# Design review of a minibinder against a Pseudomonadota sulfotransferase

The binder covers a surface rich in arginine and lysine, bordered by a loop carrying proline and leucine and by a helix presenting a phenylalanine. This surface belongs to the target, a sulfotransferase family protein from Pseudomonadota.

Target sequence: MTDRTTPLKAPTMVGILGMHRSGTSCLSGCLEEYGLPLGDVSNAAPNNRKGNKENLEFRQINDAVLALSDGAWDRPPKQLIWDDELRRRRDAYLAKHKIFDLWGVKDPRTLLTLPFWEEADLNMRWVGTFRHPAAVAASLKSRPNLLPATPSLDLWKLYNLNLLDYVRRHKVPIISFDLSRAEYLAAVEKVSQYLGLKARSQDELDFFEEDFRHHAPKNFAGSDCGADYITLYDELLDHAITGK

Starting binder, 74 residues: MKAVQDWYELQDEYPKPVLARMMAAEVRAEYPDHPIIQAWADEFDKAAAANNKSEIEELFEDFDEYYERLEREQ

The predicted pose of the binder on its target:
Amino acid sequence: MTDRTTPLKAPTMVGILGMHRSGTSCLSGCLEEYGLPLGDVSNAAPNNRKGNKENLEFRQINDAVLALSDGAWDRPPKQLIWDDELRRRRDAYLAKHKIFDLWGVKDPRTLLTLPFWEEADLNMRWVGTFRHPAAVAASLKSRPNLLPATPSLDLWKLYNLNLLDYVRRHKVPIISFDLSRAEYLAAVEKVSQYLGLKARSQDELDFFEEDFRHHAPKNFAGSDCGADYITLYDELLDHAITGK
Amino acid sequence: MKAVQDWYELQDEYPKPVLARMMAAEVRAEYPDHPIIQAWADEFDKAAAANNKSEIEELFEDFDEYYERLEREQ
């Protein structure tokens, strides 16, 4: 687990990293139960609870950076580029949030756009999640008429190479979505401590749904491309919080 | 789309399974003859029945992507 010896500096944006179908929604929902505000908390009001339109802005900025780079979430760009208009849009988004001590954002595209966000002059803390490549591929295939433009296993590799590279350079805590419920919740508690969030008992946690998500694919026997994916998955596991 | 707008407006007002059931009902009503959208509605109902909150969020994000593609093709 990444060691934490000092409180987070305010303001801090917490980014929840992970490829689509790798548990980012589960991690963000669990951390929200630990008190991590998600989305644009600067505009929260009783009469303005009609959806999370400003959280959409974070995703839309990511989509715009990818589009400028001749890519998309399912067609990662060969080289990430951005211009001053995108910088201004990013900085305006961040300025709306920096009156808060801590807030979280979740968008899997962020694994493709990390350098763009890290360029900004704001303190950021990252946490991540990953899942077995066969499980991600099966999950992506299950969507009606929404297959990614890049074959699912290759897409998984591109995203998770970025995750691994970032973990190695910055000691980002990451959790396997393949853990049992008990192990997963224990790992989330360690991540909540890393983020300085309020302690919770497991009886107070309701977001995580058991068993169906930790069903590993029965068999991932394949050609040479299978070995590459398993090696990367094992390297991610070597860095992961164990939940014990 | 009203279903997408309702999701964003109501996500803090209702439990995720209720939102998923509302999504399914609204898209079925708006697109009664669209078999792919009907399949999405079935996925929302299945996730709601399972009380799978993170899957419900993932389904919405993916459906929003599907619907944006559908609109571009019109």
């Amino acid at each position: 687990m990444t060691d934490r010896t000092t409180p987070l500096k305010a303001p801090t944006m917490v980014g929840i990293l992970g490829m689509h179908r790798s548990g980012t929604s589960c991690l963000s929902g669990c951390l929200e139960e630990y008190g991590l505000p998600l989305g644009d908390v600067s505009n929260a009001a009783p009469n303005n609870r009609k959806g999370n339109k400003e959280n959409l802005e974070f995703r839309q900025i990511n989509d715009a950076v990818l589009a400028l780079s001749d890519g998309a979430w399912d067609r990662p760009p060969k080289q990430l580029i951005w211009d001053d208009e995108l910088r201004r849009r990013r900085d305006a988004y961040l300025a709306k949030h920096k009156i808060f001590d801590l807030w979280g954002v979740k968008d899997p595209r962020t694994l493709l756009t990390l350098p763009f966000w890290e360029e900004a002059d704001l303190n950021m803390r990252w946490v991540g999640t990953f899942r077995h490549p066969a499980a991600v591929a099966a999950s992506l295939k299950s969507r009606p008429n929404l297959l990614p433009a890049t074959p699912s296993l290759d897409l998984w590799k591109l995203y998770n190479l970025n995750l691994l590279d970032y973990v190695r350079r910055h000691k980002v805590p990451i959790i396997s979505f393949d853990l049992s419920r008990a192990e997963y919740l224990a790992a989330v508690e360690k991540v909540s401590q890393y983020l300085g969030l309020k302690a919770r008992s497991q009886d107070e946690l309701d977001f995580f749904e058991e068993d169906f998500r930790h069903h590993a694919p029965k068999n991932f026997a394949g050609s040479d491309c299978g070995a590459d994916y398993i090696t990367l998955y094992d390297e991610l596991l070597d860095h992961a919080i164990t939940g014990k | 789309m009203k279903a997408v707008q309702d999701w964003y407006e109501l996500q803090d007002e209702y439990p995720k399974p209720v939102l998923a059931r509302m999504m399914a009902a609204e898209v079925r009503a708006e697109y009664p003859d669209h078999p792919i959208i009907q399949a999405w509605a079935d996925e929302f109902d299945k996730a709601a029945a399972a009380n799978n909150k993170s899957e419900i969020e993932e389904l919405f994000e993916d459906f929003d992507e599907y619907y944006e593609r559908l609109e571009r093709e019109q």

All structures here are modeled, and every verdict on binding is a prediction drawn from them, not a measurement.

At the start, binder helix 4 lays a row of acidic side chains against target Arg21, Arg59, Lys106, Arg109 and Arg143. Helix 3 rests on the target loop around Pro144, and helix 1 reaches target Asn52 and Leu56. Each variant mutates the binder and is compared with the parent sequence, the best design up to that point.

## K53R, L59Y and Y66R

Together, K53R, L59Y and Y66R are predicted to be severely damaging. Binder Arg53 switches its position's salt bridge from target Asp206 to Glu32, binder Tyr59 adds a hydrogen bond to target Arg143, and binder Arg66 lies against target Arg143 and Leu146. The binder shifts, and its Trp40 loses a hydrogen bond to the target Pro144 backbone. Added bulk and positive charge near target Arg143 may be responsible.

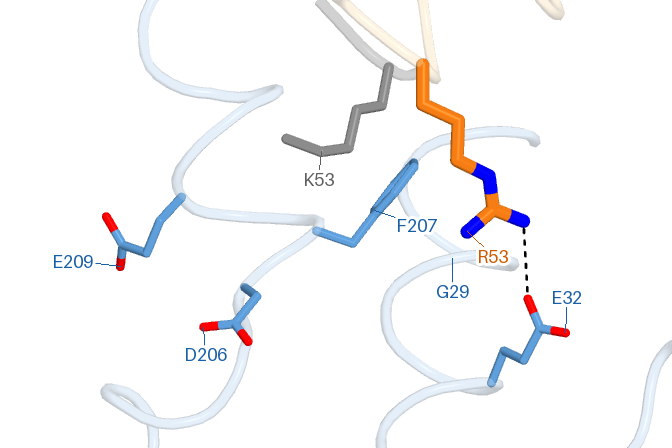
K53R is shown with target Glu32, Asp206 and Phe207, with the old side chain gray, the new one orange and target residues blue. These views use one predicted model apiece and draw its polar contacts as dashes; some don't hold up in repeat predictions, and the text doesn't count them.

## E9D and Y66F

The pair E9D and Y66F is predicted to be tolerated, with no real change, so the parent sequence stays. Binder Asp9 only grazes target Lys53. Without its hydroxyl, the ring at binder position 66 moves from target Asn145 to Leu146, a suitable nonpolar partner, which suggests that the hydroxyl is dispensable.

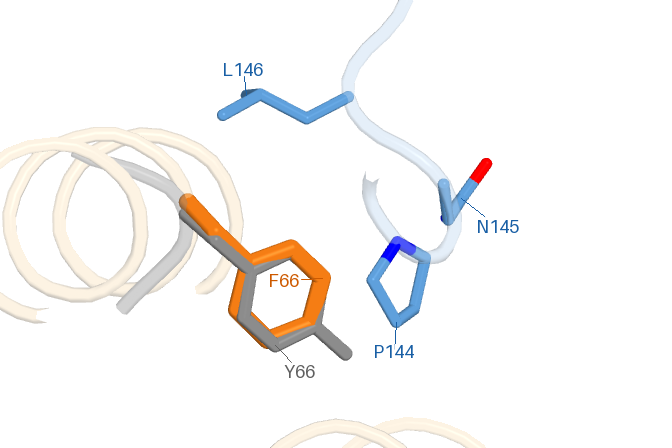
Y66F is shown beside target Pro144, Asn145 and Leu146.

## I36T and N51K

I36T with N51K is predicted to be damaging. Binder Ile36 sits against target Pro144 and Asn145, whereas the smaller, more polar threonine only brushes Asn145. Lys51, in a binder loop, finds no lasting partner. The binder shifts, and its Ala39 and Trp40 also leave target Pro144, so loosened helix 3 packing is a plausible cause.

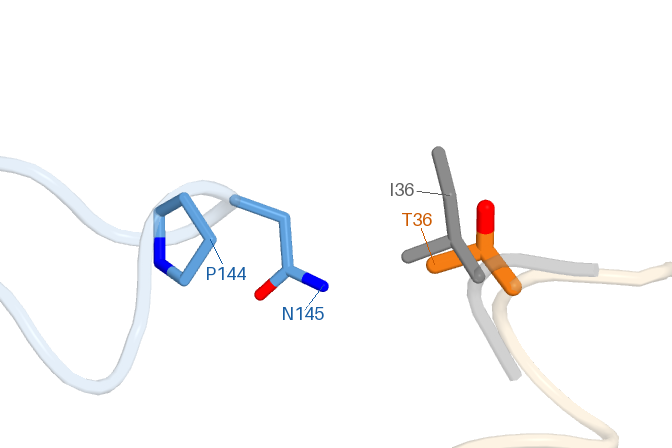
I36T is shown with target Pro144 and Asn145.

## Y8D and L10W

The variant carrying Y8D and L10W is predicted to be tolerated, about level with the parent sequence, and is not kept. Binder Asp8 gives up the tyrosine's packing against target Asn52 and Leu56 for glancing contacts, while binder Trp10 makes no consistent contact. The ring at position 8 therefore seems to contribute little here.

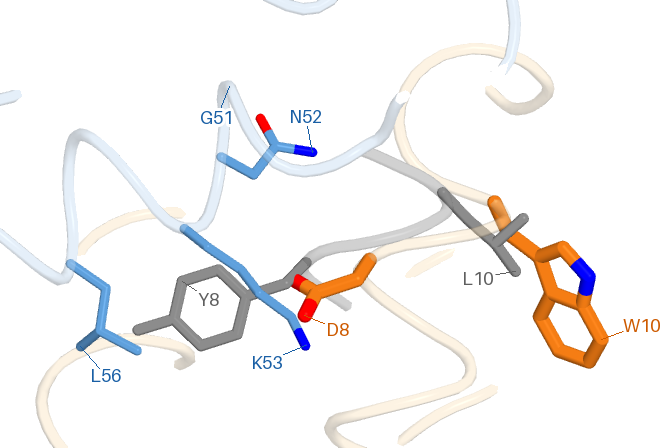
Y8D and L10W are shown with target Asn52, Lys53 and Leu56.

## E9Q, E13A and E55R

For E9Q, E13A and E55R, the prediction is strongly damaging. Binder positions 9 and 13 have no stable target contact before or after. Binder Glu55, however, forms salt bridges with target Arg21 and Arg143, and arginine removes both while placing a positive charge near Arg21. That reversal is the likeliest explanation.

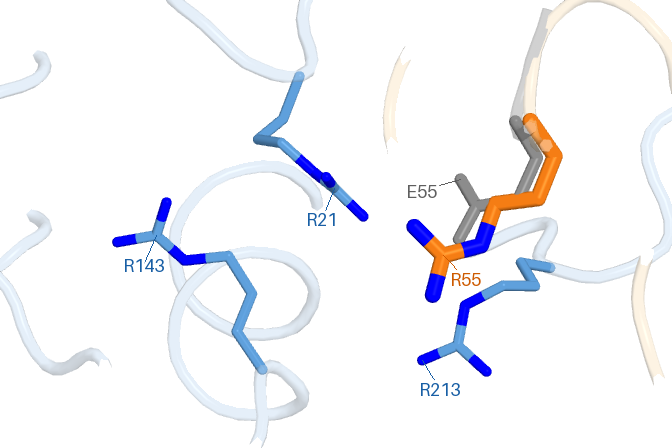
E55R is shown with target Arg21, Arg143 and Arg213.

## E13V, A50M and E58Y

Combining E13V, A50M and E58Y is predicted to be highly damaging. Binder Glu58 makes a salt bridge to target Arg21 and a hydrogen bond to target Ser25. The variant docks differently, with its Tyr58 among target Leu56, Arg59, Asp63 and Arg109. Since the other mutated positions stay off the target, the lost carboxylate probably helps hold helix 4 in place.

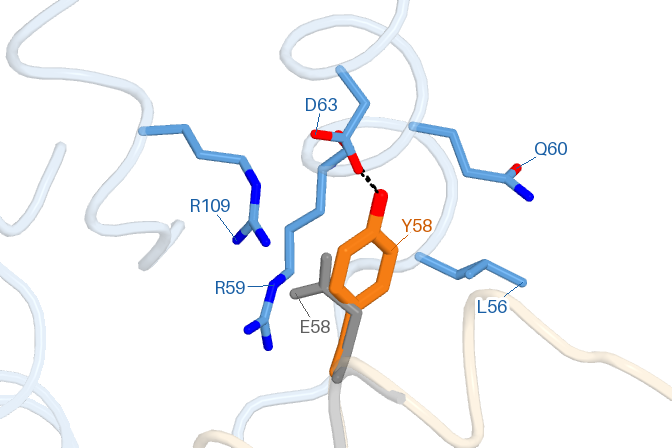
E58Y is shown with target Leu56, Arg59, Asp63 and Arg109, the old binder superimposed on the new pose.

## E13I, L59Y and E61D

The mutations E13I, L59Y and E61D are predicted to be very damaging. Binder Asp61 keeps the salt bridge to target Lys106 and adds a hydrogen bond to target Ser25. Binder Tyr59 stays against target Arg143, and binder Ile13 skims target Arg49. These local contacts do not explain the loss, although the binder shifts and sheds packing elsewhere.

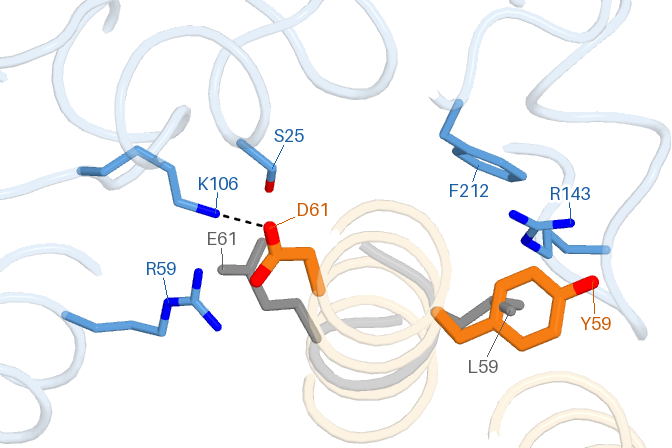
E61D and L59Y are shown with target Ser25, Lys106 and Arg143.

## E13T, E55R and L59F

A severely damaging effect is predicted for E13T, E55R and L59F. Binder Arg55 finds nothing to replace the glutamate's bridges to target Arg21 and Arg143. Binder Phe59 still meets target Arg143, binder Thr13 stays clear, and the pose moves. Charge reversal is again a likely cause, though the larger ring may contribute.

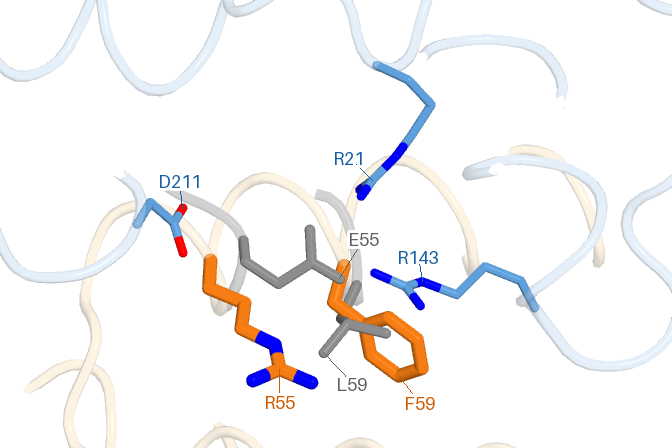
E55R and L59F are shown with target Arg21, Arg143 and Asp211.

## N51K, L59F and D62E

N51K, L59F and D62E are jointly predicted to be strongly damaging. Binder Glu62 preserves the salt bridges to target Arg21 and Arg143 but no longer rests on target Leu146. Binder residue 59 turns from target Arg143 to Arg21, and binder Lys51 makes only faint contacts. In the shifted pose, binder Trp40 loses part of its hold on the target loop. Retaining charge is not enough here, perhaps because the larger side chains fit poorly.

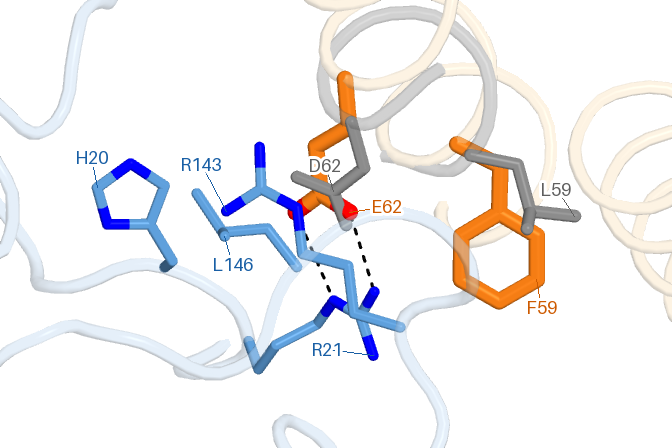
D62E and L59F are shown with target Arg21, Arg143 and Leu146.

## V4L, E13K and E65D

The set V4L, E13K and E65D is predicted to be advantageous and becomes the parent sequence. Shortening binder Glu65 to aspartate gives up a hydrogen bond to target Trp73, but the acid now bridges target Arg59 as well as Arg109. Binder Leu4 has no persistent contact, and binder Lys13 sits near the like charge of target Arg49. Elsewhere, binder Glu9 gains a salt bridge to target Lys53. The extra charge pairing may explain the gain, though no mutation is tested alone.

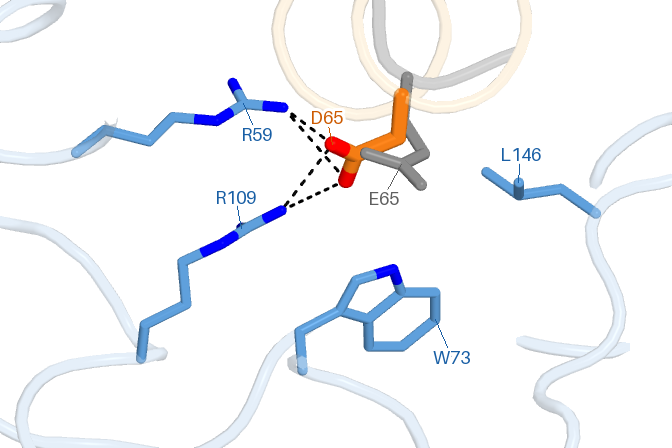
E65D is shown with target Arg59, Trp73, Arg109 and Leu146.

## K16I and E57S

K16I and E57S together are predicted to be damaging. In the parent sequence, binder Glu57 lies against target Ser25 and pairs with target Lys106. Serine, short and uncharged, loses the salt bridge and scarcely reaches Ser25. Binder position 16 only brushes target Phe207 either way, so the missing acid is the more likely cause.

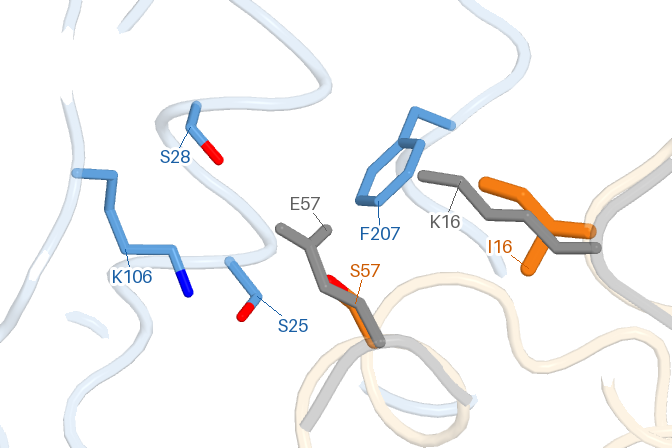
E57S and K16I are shown with target Ser25, Lys106 and Phe207.

## Y8F and A50N

The prediction for Y8F with A50N is highly damaging. Binder Phe8 keeps target Leu56 but loses target Asn52 and a backbone hydrogen bond with target Lys53. Binder Asn50 loses the alanine's contact with target Phe212, and several helix 4 contacts disappear. The earlier tolerance of Y8D points toward position 50, but that result comes from a different parent sequence, so the cause remains uncertain.

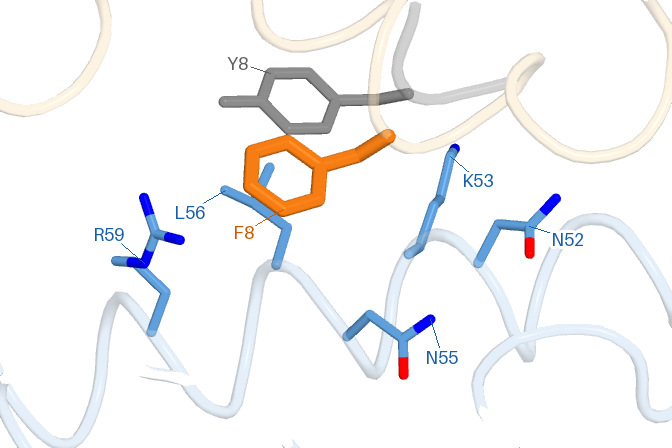
Y8F is shown with target Asn52, Lys53, Asn55 and Leu56.

## A39I and R69Y

A39I plus R69Y is predicted to be severely damaging. Binder Ile39 touches target Pro144 as alanine does. Binder Tyr69 cannot reproduce the arginine's salt bridge to target Asp74 and only grazes target Asn145. Losing this charge pair is a reasonable explanation, although extra bulk at position 39 could also matter.

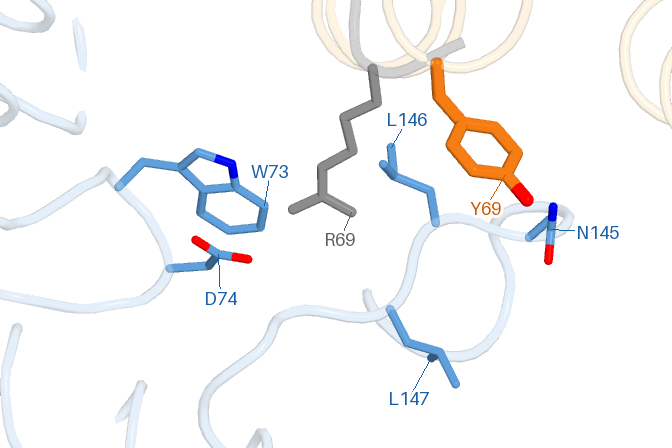
R69Y is shown with target Trp73, Asp74 and Asn145.

## E55F and L59F

Introducing E55F and L59F is predicted to be very damaging. Binder Phe55 forfeits the bridges to target Arg21 and Arg143, while binder Phe59 remains against Arg143. Binder Glu58 also loses its hydrogen bond to target Ser25. Because phenylalanine is neutral, the result suggests that position 55 needs the acid itself, with the caveat that L59F accompanies it.

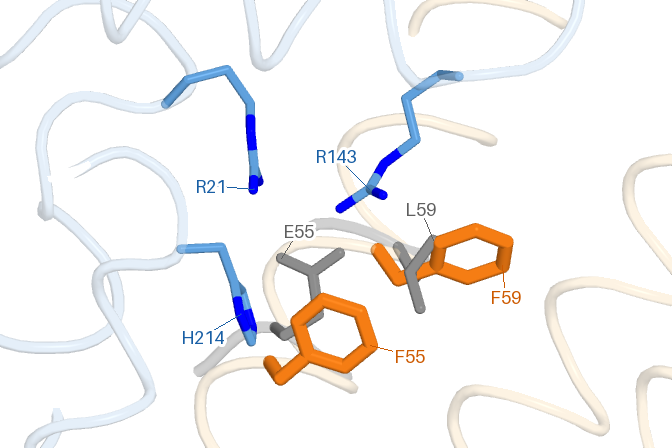
E55F and L59F are shown with target Arg21, Arg143 and His214.

## E43D, D62V and R69I

This variant, with E43D, D62V and R69I, is predicted to be strongly damaging. Binder Val62 loses the salt bridge to target Arg143, and binder Ile69 loses the one to target Asp74. Binder Asp43 picks up a bridge to Arg143 in the shifted pose, but this apparently cannot offset replacing two paired charges with nonpolar groups.

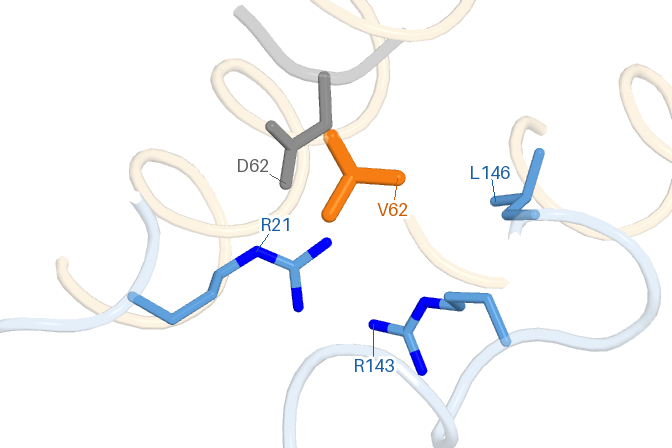
D62V is shown with target Arg21, Arg143 and Leu146.

## Q11M and K53F

Q11M with K53F is predicted to be advantageous, and both pass into the parent sequence. Binder Phe53 keeps the lysine's contact with target Phe207, extends to target Glu210 and Asp211, and hydrogen bonds to Asp211 through its backbone. A broad ring plausibly covers this helix better than a flexible lysine. Binder Met11 stays against target Asn52 without the glutamine's hydrogen bond, while binder Asp12 gains hydrogen bonds to that residue. Either site could supply the benefit.

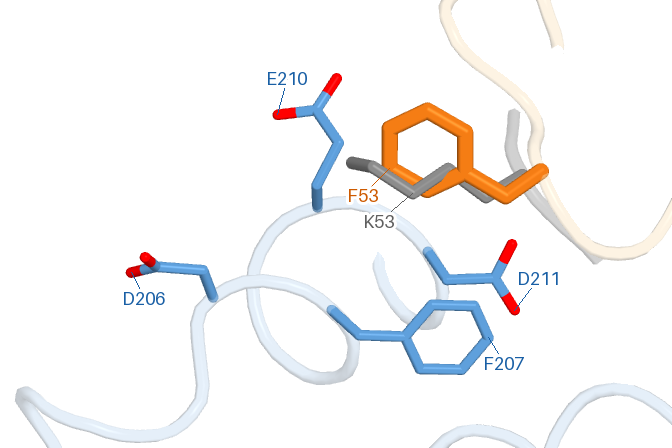
K53F is shown with target Phe207, Glu210 and Asp211.

## N51S and R69Y

A highly damaging outcome is predicted for N51S and R69Y. Binder Tyr69 loses both the salt bridge to target Asp74 and a hydrogen bond to the target Leu147 backbone. Binder Ser51 has less contact with target Glu210 than asparagine does, and binder Phe53 loses some packing too. The result again implicates position 69 without isolating it.

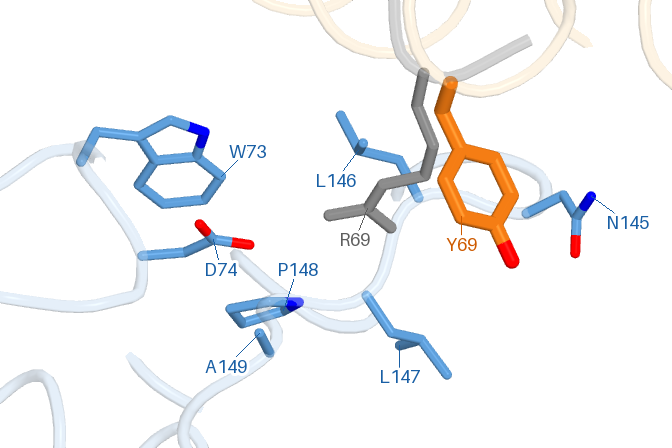
R69Y is shown with target Asp74, Leu146 and Leu147.

## The resulting design

The best design carries V4L, Q11M, E13K, K53F and E65D. It is predicted to bind far better than the starting binder, and its interface is modeled with confidence.

Final sequence: MKALQDWYELMDKYPKPVLARMMAAEVRAEYPDHPIIQAWADEFDKAAAANNFSEIEELFEDFDDYYERLEREQ

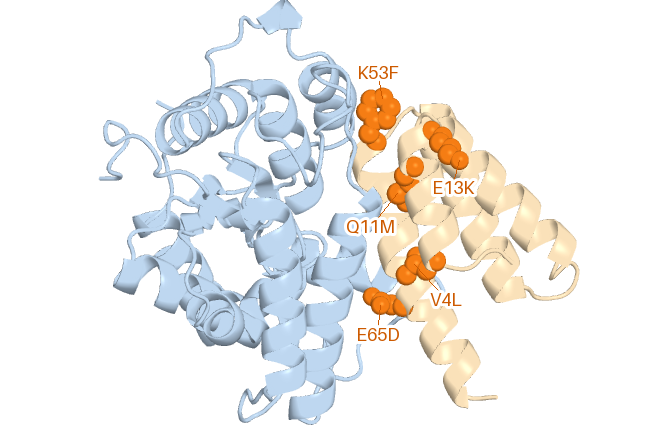
The final complex is shown with the target pale blue, the binder pale orange and side chains that differ from the start as orange spheres.

## What this target wants from a binder

The predictions favor an acidic helix matched to the target's basic residues. Binder Glu55, Glu58 and Asp62 engage the target's Arg21 and Arg143 pair, binder Glu57 and Glu61 meet target Lys106, and binder Asp64 and Asp65 meet target Arg59, with Asp65 also reaching target Arg109. Binder Arg69 supplies the opposite charge for target Asp74.

Around these charges, the models favor nonpolar packing: binder Ile36, Ala39 and Trp40 on target Pro144, binder Leu59 along target Arg143, and binder Phe53 on target Phe207. Binder position 66 accepts either tyrosine or phenylalanine.

The predictions argue against removing the acids at binder positions 55, 57, 58 and 62, replacing Arg69, or placing a small polar residue at 36. Every variant with an aromatic ring at 59 also fares much worse. Because the mutations always come in groups, each of these preferences is an inference, best supported at positions 55, 59 and 69, where the pattern recurs most often.